Shaping a nanobody against Ilyobacter thioredoxin

The surface covered by this nanobody lay near the C-terminal end of thioredoxin from Ilyobacter, where an exposed beta strand ran beside the closing helix. It offered a strand backbone open to hydrogen bonding, a tyrosine among aliphatic side chains, and a border of glutamates and lysines. All the structures here were computed rather than measured, and each effect reflects a prediction model's assessment of the interface.

Target sequence: MIQLEKDTFEEKVLENKGLVLVDFWSDKCEDCKALLPHVEELSEEFGDKIKFTKFNTIGAMKVAIKQKVLGLPTVAIYKDGEKIYELVKENATKENIKKMINEVL

Starting nanobody: QVQLQESGGGLVQAGGSLRLSCVASGRISGGYTMVWFRQAPGKERKFVAAIKFRNPTYAESVKGRFTISRDNAKNTVHLQMNSLKPEDTAVYYCHSFNRVIEEEYWGKGTQVTVSS

Here is the predicted structure of the unmutated complex.
């Protein structure tokens, strides 16, 4: 799973012409940290069809706000640079993320 | 917490056009399916059109005459209604649902009246 930086987010997500999953997380978010290993497992299952990435919002709040990330964790799917689906906070579970993935494939 | 507000209804002569809008007060972009239903007086509510992601679906009775479109940045869905017929007269309702998180919302409706 690819770690995004604030200066690579545009190139790797917004300028990507495919499906990109972004796991928005923070070092200060315990639920986010608990979710990361589960998203890594999903990346092993679906990584040939969707590009899996993670983005730490610490020190990058301008990017997160511009993408309308209003709560953590947020797991979003972008298609051709457009955010087409997201799961926020308690809705961002492994089970729901897998359902979301299957709806966009 | 999401509120849907329809607008653009009114009285129009047969053969005319109307454009309906449905504005959401928040987080309906992405995985929500946006739907238009209509209900004539004394009749059941009937499906008109839906859009999920960028894929529209239409009831056979409106196909070719109505176009559904979506602006995710503005949390808005539109229904362009052309070649209107008296049988299109109904209250039109905006509906939104997400099957993954099991959420749905309804608007209060906007009246469309097509005179012959």
């Amino acid at each position: 799973m690819i770690q995004l930086e604030k200066d690579t987010f545009e190139e790797k997500v917004l300028e990507n012409k495919g499906l990109v999953l972004v796991d928005f997380w923070s070092d200060k978010c315990e639920d986010c940290k608990a979710l990361l290993p589960h998203v890594e497992e999903l990346s092993e299952e679906f990584g040939d069809k969707i590009k899996f990435t993670k983005f730490n919002t610490i020190g990058a709040m301008k990017v997160a706000i511009k993408q309308k990330v209003l709560g953590l964790p947020t797991v979003a799917i972008y298609k051709d640079g457009e955010k087409i689906y997201e799961l926020v906070k308690e809705n961002a579970t492994k089970e729901n993320i897998k359902k979301m993935i299957n709806e966009v494939l | 917490q999401v509120q849907l507000q329809e607008s653009g209804g009114g009285l129009v002569q047969a053969g005319g056009s109307l454009r309906l809008s449905c504005v959401a007060s928040g987080r309906i972009s992405g995985g929500y399916t946006m739907v238009w239903f209509r209900q004539a007086p004394g009749k059941e509510r009937k499906f008109v059109a839906a859009i999920k992601f960028r894929n529209p679906t239409y009831a056979e009775s409106v196909k070719g005459r109505f176009t559904i479109s979506r602006d995710n940045a503005k949390n808005t869905v539109h229904l362009q209604m052309n070649s209107l017929k008296p049988e299109d007269t109904a209250v039109y309702y905006c509906h939104s649902f997400n099957r993954v998180i099991e959420e749905e919302y309804w608007g209060k409706g906007t009246q469309v009246t097509v005179s012959s």

Residues are numbered sequentially along each chain, not by an antibody scheme. The target's strand included E82 to L87, N91 lay in the loop beyond, and the helix carried N96 to V104. From the nanobody's CDR2, K52 and R54 formed salt bridges with target E103 and E82, while F53 rested on Y85 and V104. From CDR3, N98 hydrogen-bonded to target Y85, V100 lay between Y85 and the helix, and I101 touched N91. Each step made one edit to the nanobody and was compared with the parent, the best design up to that point.

The first step, R54P in CDR2, was predicted to impair binding. Arginine had formed a salt bridge with target E82, whereas proline made no lasting contact, and the hydrogen bond from binder N98 to target Y85 also disappeared. Losing the charge pair was a likely cause, though proline may also have distorted the loop.

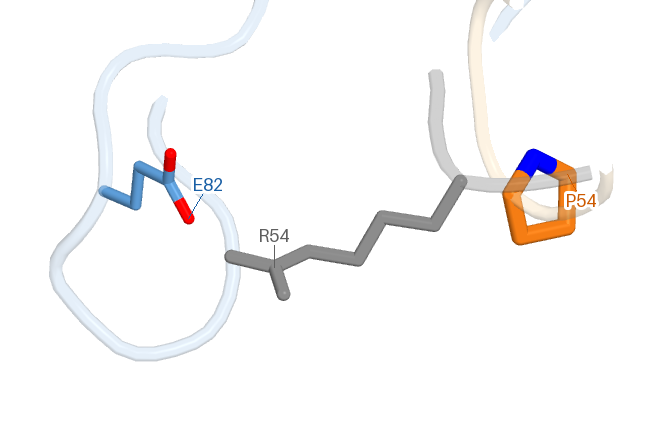
R54P is shown near target E82, with the old side chain gray, the new one orange and target residues blue, as in all the close-ups. Throughout, dashed lines are the polar contacts of just the one model drawn; some don't hold up in repeat predictions, and the text doesn't count them.

With I101L in CDR3, computed binding was essentially unchanged. Isoleucine had touched target N91, and leucine reached both N91 and L87. The two side chains are alike in size and hydrophobicity, and the added contact brought no clear benefit, so the parent kept isoleucine.

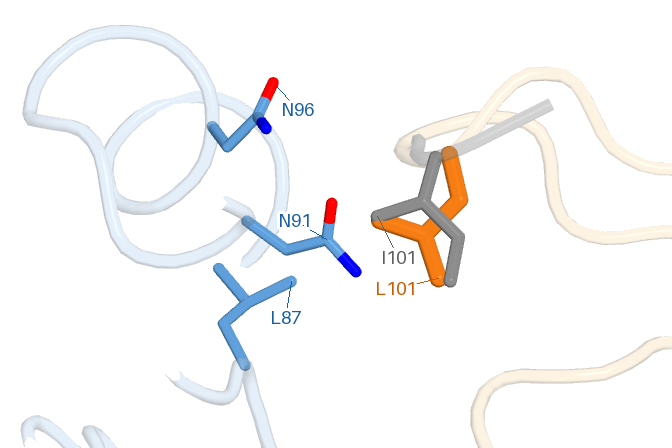
I101L is shown with target L87, N91 and N96.

The edit G30L in CDR1 was predicted to stabilize the complex. Glycine had only grazed target I84. Leucine lay against that side chain and made a backbone-to-backbone hydrogen bond with it, while binder S29 came to rest on target Y85. Replacing flexible glycine probably helped the loop settle along the strand. This design became the parent.

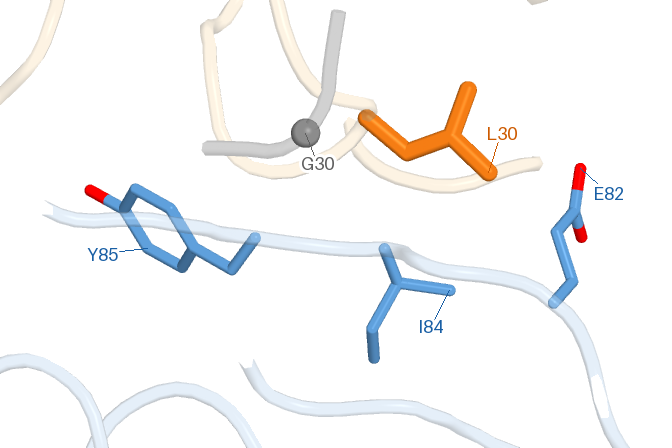
G30L is shown with target E82, I84 and Y85.

Next came I28T, also in CDR1, and its predicted effect was negative. Isoleucine had made no persistent contact, while threonine hydrogen-bonded to target E86. However, the nanobody shifted, bringing its Y32 against target I84, Y85 and V104, and pulling L30 off I84 and S29 off Y85. The new contacts apparently did not repay those losses.

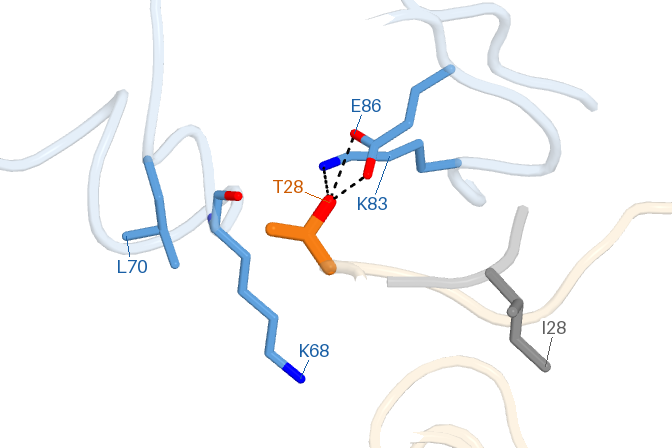
I28T is shown with target K68, L70, K83 and E86, with the old binder laid onto the new pose.

After N98G in CDR3, the nanobody was far less likely to bind, by the model. Asparagine had both touched and hydrogen-bonded to target Y85. With glycine, the model could not place the nanobody reliably, so no new contacts could be read. The side chain may have anchored the tyrosine and steadied CDR3 as well.

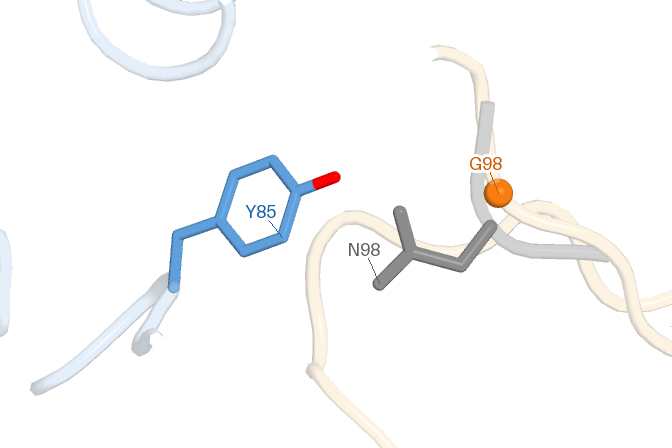
N98G is shown near target Y85, with the variant laid onto the earlier design's pose.

Computed binding went down with S29E in CDR1. Serine had sat against target Y85. Glutamate instead touched E86 and V88 and hydrogen-bonded to N91 and the V88 backbone. Binder L30 gained contact with K83, but both L30 and G31 lost their backbone bonds to I84, and framework residue N72 lost its bond to E82. The longer side chain seemed to draw the loop out of register with the strand.

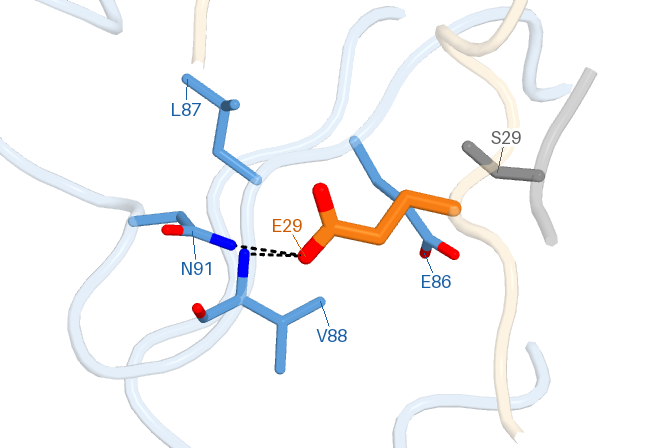
S29E is shown with target E86, L87, V88 and N91, with the old binder laid onto the new pose.

The edit F53I in CDR2 was predicted to destabilize the complex. Phenylalanine had spanned target I84, Y85 and V104, while isoleucine reached only I84. Binder S29 also left Y85, and L30 lost its backbone bond. Hydrophobicity alone seemed insufficient here, where a broad ring could bridge strand and helix.

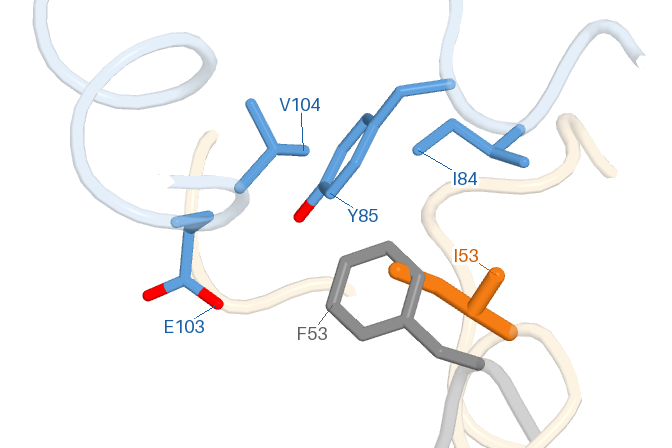
F53I is shown with target I84, Y85, E103 and V104.

For I101Q in CDR3, the predicted effect was strongly negative. Glutamine kept the contact with target N91 and added L87, just as leucine had, so the contacts alone did not explain the difference. One possibility was that a polar amide paid a price for being partly buried where an aliphatic side chain did not.

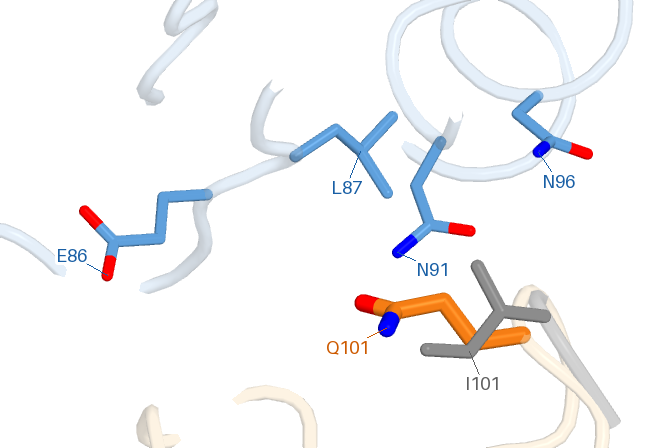
I101Q is shown with target E86, L87, N91 and N96.

The edit L30Q in CDR1 left predicted binding about level. Glutamine preserved leucine's side-chain contact and backbone bond with target I84. It also hydrogen-bonded to E82, while binder N72 stopped doing so. This suggested that position 30 needed a side chain able to lie along I84, though not necessarily a hydrophobic one. The parent retained leucine.

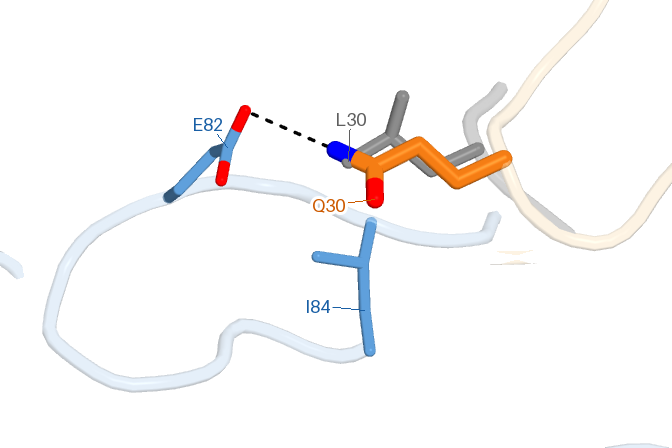
L30Q is shown with target E82 and I84.

With N98D in CDR3, computed binding went up. Aspartate touched and hydrogen-bonded to target Y85 as asparagine had. Elsewhere, binder S29 gained a hydrogen bond to the E86 backbone, Y32 met Y85, and F53 met E103. A carboxylate can accept a stronger hydrogen bond from a tyrosine hydroxyl than an amide can, which may have firmed up the surrounding interface. The edit joined G30L in the new parent.

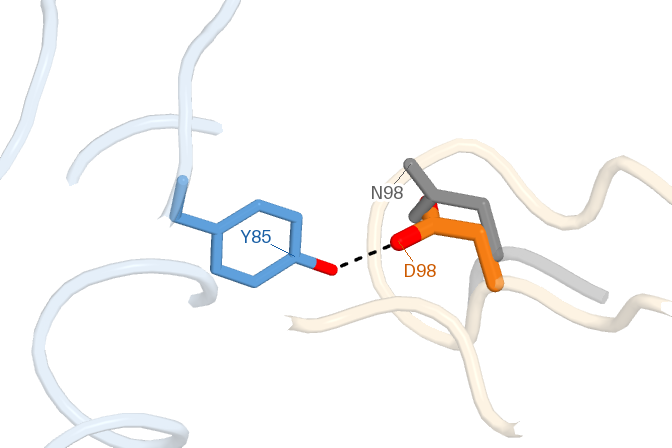
N98D is shown with target Y85.

The edit V100F in CDR3 was predicted to impair binding severely. Valine had nestled among target Y85, L87, N96, K99 and M100. Phenylalanine lost L87 and N96 and reached E103 instead. CDR1 picked up contacts with K68, E82 and I84, but S29 and L30 lost their bonds to the strand backbone, and F53 left Y85. The ring was probably too large for the hollow between strand and helix.

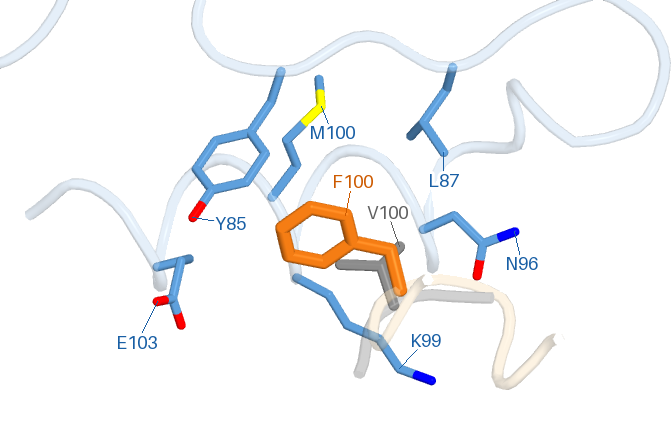
V100F is shown with target Y85, L87, N96, K99, M100 and E103.

The edit K52L in CDR2 made the nanobody much less likely to bind, by the model. Lysine had formed a salt bridge with target E103, and leucine found no stable partner. Binder D98 also stopped resting against Y85. Shorter and uncharged, leucine could not pair with the glutamate, which probably accounted for the loss.

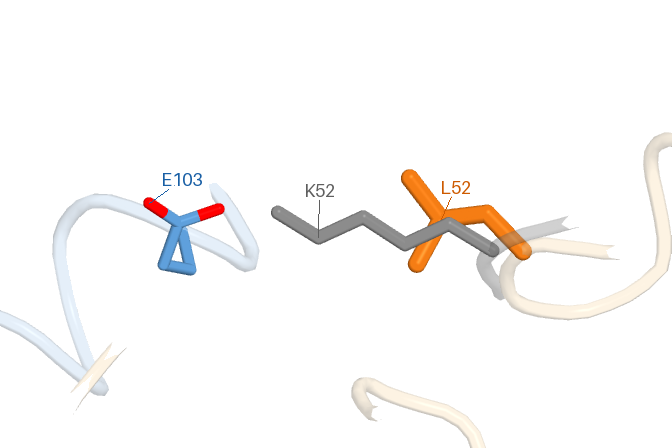
K52L is shown near target E103.

With S29F in CDR1, computed binding fell sharply. Serine had touched target Y85 and hydrogen-bonded to the E86 backbone. Phenylalanine spread across K83, I84, Y85 and E86 but made no such bond, and although binder L30 gained E82, F53 lost Y85. Covering more of the strand seemed a poor substitute for the close fit of a small polar residue.

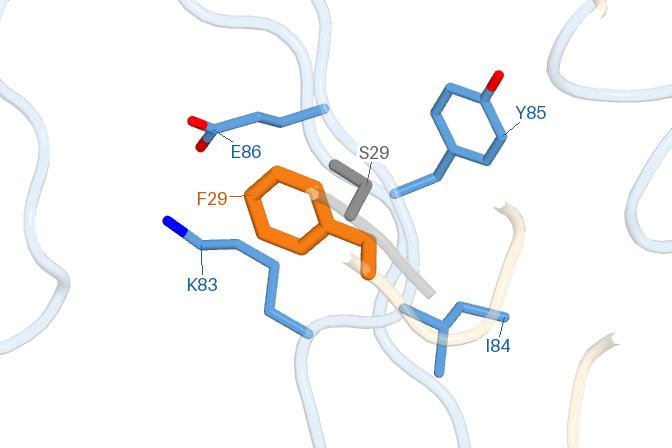
S29F is shown with target K83, I84, Y85 and E86.

The edit G31Y in CDR1 was predicted to destabilize the complex greatly. Glycine had made a backbone hydrogen bond with target I84. Tyrosine gave that up and lay against I84, Y85, E103 and V104, while binder F53 lost Y85, E103 and V104. The two rings apparently competed for one patch. A new salt bridge from binder R27 to E86 and a contact from L30 to E82 did not compensate.

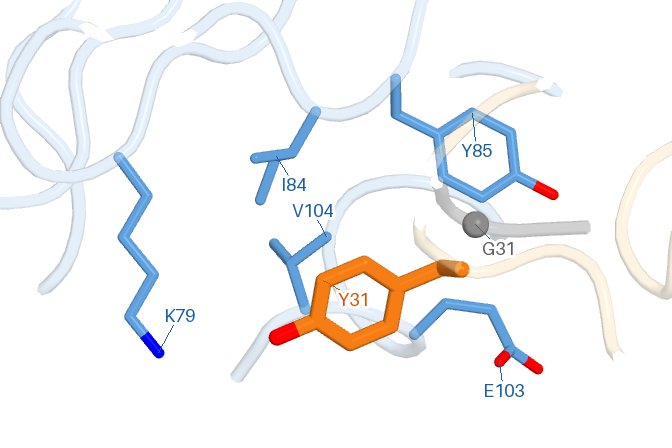
G31Y is shown with target K79, I84, Y85, E103 and V104.

The predicted effect of V100I in CDR3 was strongly negative. Isoleucine kept valine's contacts with target Y85, N96, K99 and M100 but lost L87. Binder S29 lost its bond to the E86 backbone, and F53 came away from Y85 and E103. The resemblance to V100F suggested that even one extra carbon overfilled this site.

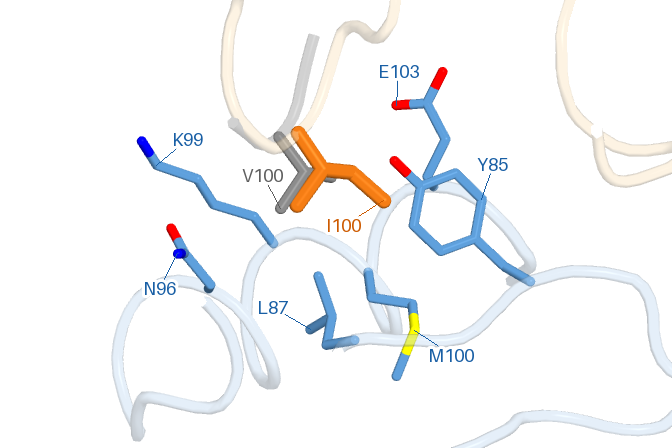
V100I is shown with target Y85, L87, N96, K99, M100 and E103.

The edit R99P in CDR3 was predicted to improve binding. Arginine had leaned on target E103 without forming a salt bridge, and proline touched both E103 and Y85. Binder L30 gained contact with E82, while F53 left Y85 and N72 lost its bond to E82. Proline's ring may have fitted against the tyrosine while stiffening the loop between D98 and V100. It was carried into the new parent.

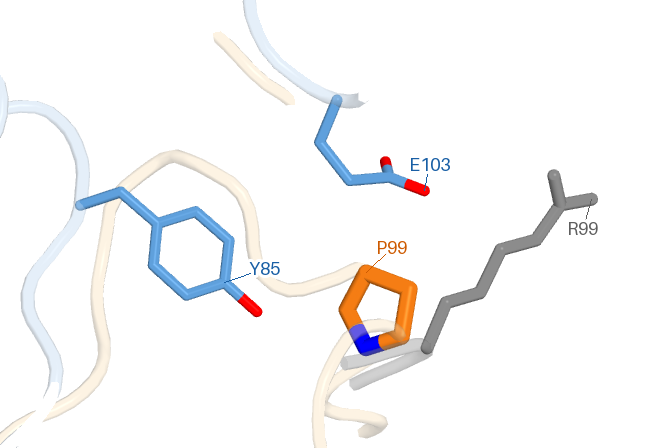
R99P is shown with target Y85 and E103.

Changing the same position with P99N made the nanobody less likely to bind, by the model. Asparagine lost proline's contact with target Y85 and only brushed E103. Binder F53 returned to Y85 and N72 bonded to E82 and the K83 backbone, while L30 left E82. The result supported a role for proline's shape or rigidity, which neither asparagine nor arginine shared.

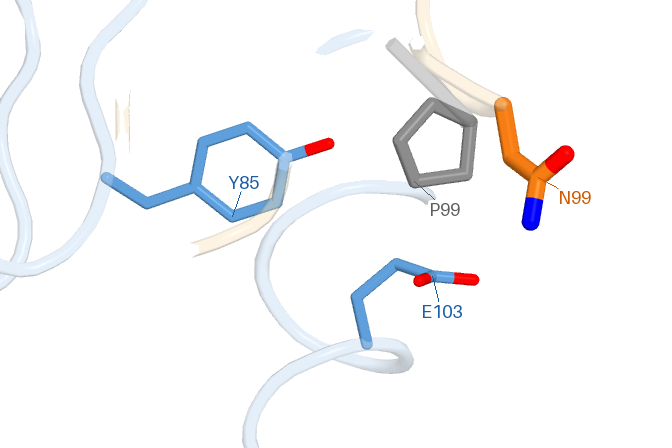
P99N is shown with target Y85 and E103.

Computed binding dropped steeply with S29R in CDR1. Arginine touched target Y85 and E86 and formed a salt bridge with E86, but it lacked serine's bond to the backbone and brought positive charge close to K83. Binder N72 regained its bond to E82, and F53 lost E103. Repulsion may have contributed, but since glutamate and phenylalanine had also fared poorly here, size was the more general explanation.

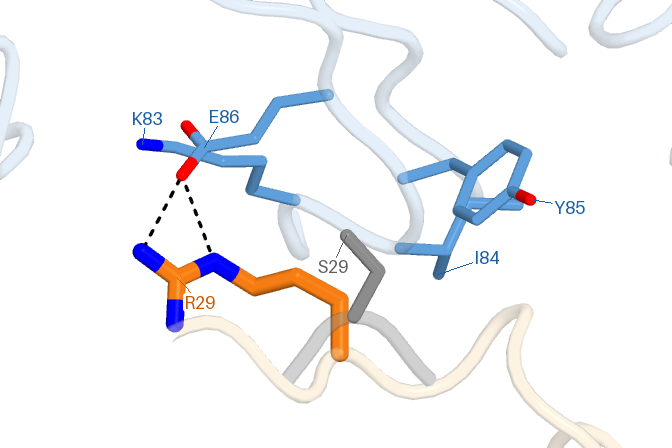
S29R is shown with target K83, I84, Y85 and E86.

The edit K52Y in CDR2 was predicted to impair binding greatly. Tyrosine removed the charge that had paired with target E103, and the model found no dependable placement for the nanobody. Together with K52L, this pointed to the salt bridge as an important anchor.

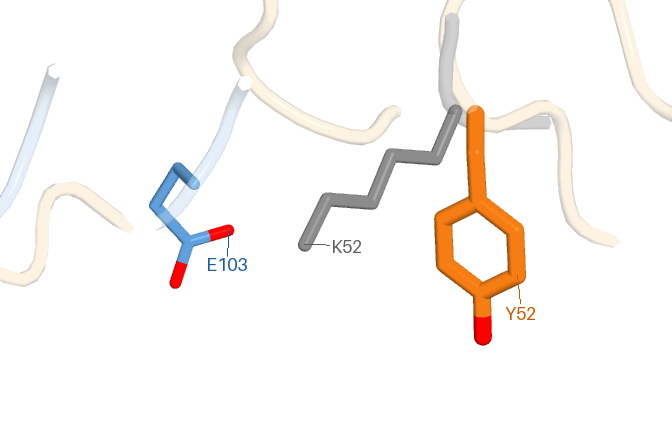
K52Y is shown near target E103, with the variant laid onto the earlier design's pose.

The best design overall carried G30L, N98D and R99P. It was far more likely to bind than the starting nanobody, by the model, and its interface was predicted with confidence.

Final nanobody: QVQLQESGGGLVQAGGSLRLSCVASGRISLGYTMVWFRQAPGKERKFVAAIKFRNPTYAESVKGRFTISRDNAKNTVHLQMNSLKPEDTAVYYCHSFDPVIEEEYWGKGTQVTVSS

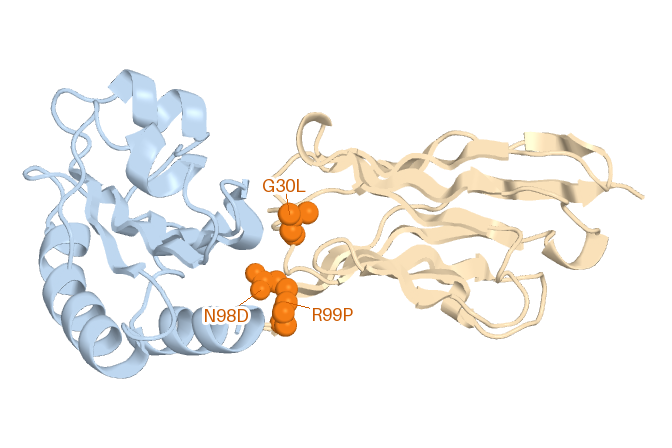
The whole final complex is shown with the target pale blue, the binder pale orange and the side chains that differ from the start as orange spheres.

On this target, the predictions favored a binder that followed the exposed strand closely and surrounded Y85. In CDR1, that meant a small serine at 29 bonding to the E86 backbone, leucine or glutamine at 30 along I84, and glycine at 31, with both 30 and 31 bonding to the I84 backbone. In CDR2, they favored positive side chains at 52 and 54, facing target E103 and E82, and an aromatic ring at 53 reaching from I84 to V104. In CDR3, they favored aspartate at 98 and proline at 99 against Y85, valine at 100 between strand and helix, and an aliphatic residue at 101 beside N91.

The predictions argued against added bulk at binder positions 29, 31 and 100, loss of the charge at 52 or 54, glycine at 98, and the polar replacements tried at 28 and 101. New contacts were generally a poor trade when they cost the hydrogen bonds to the target's strand backbone.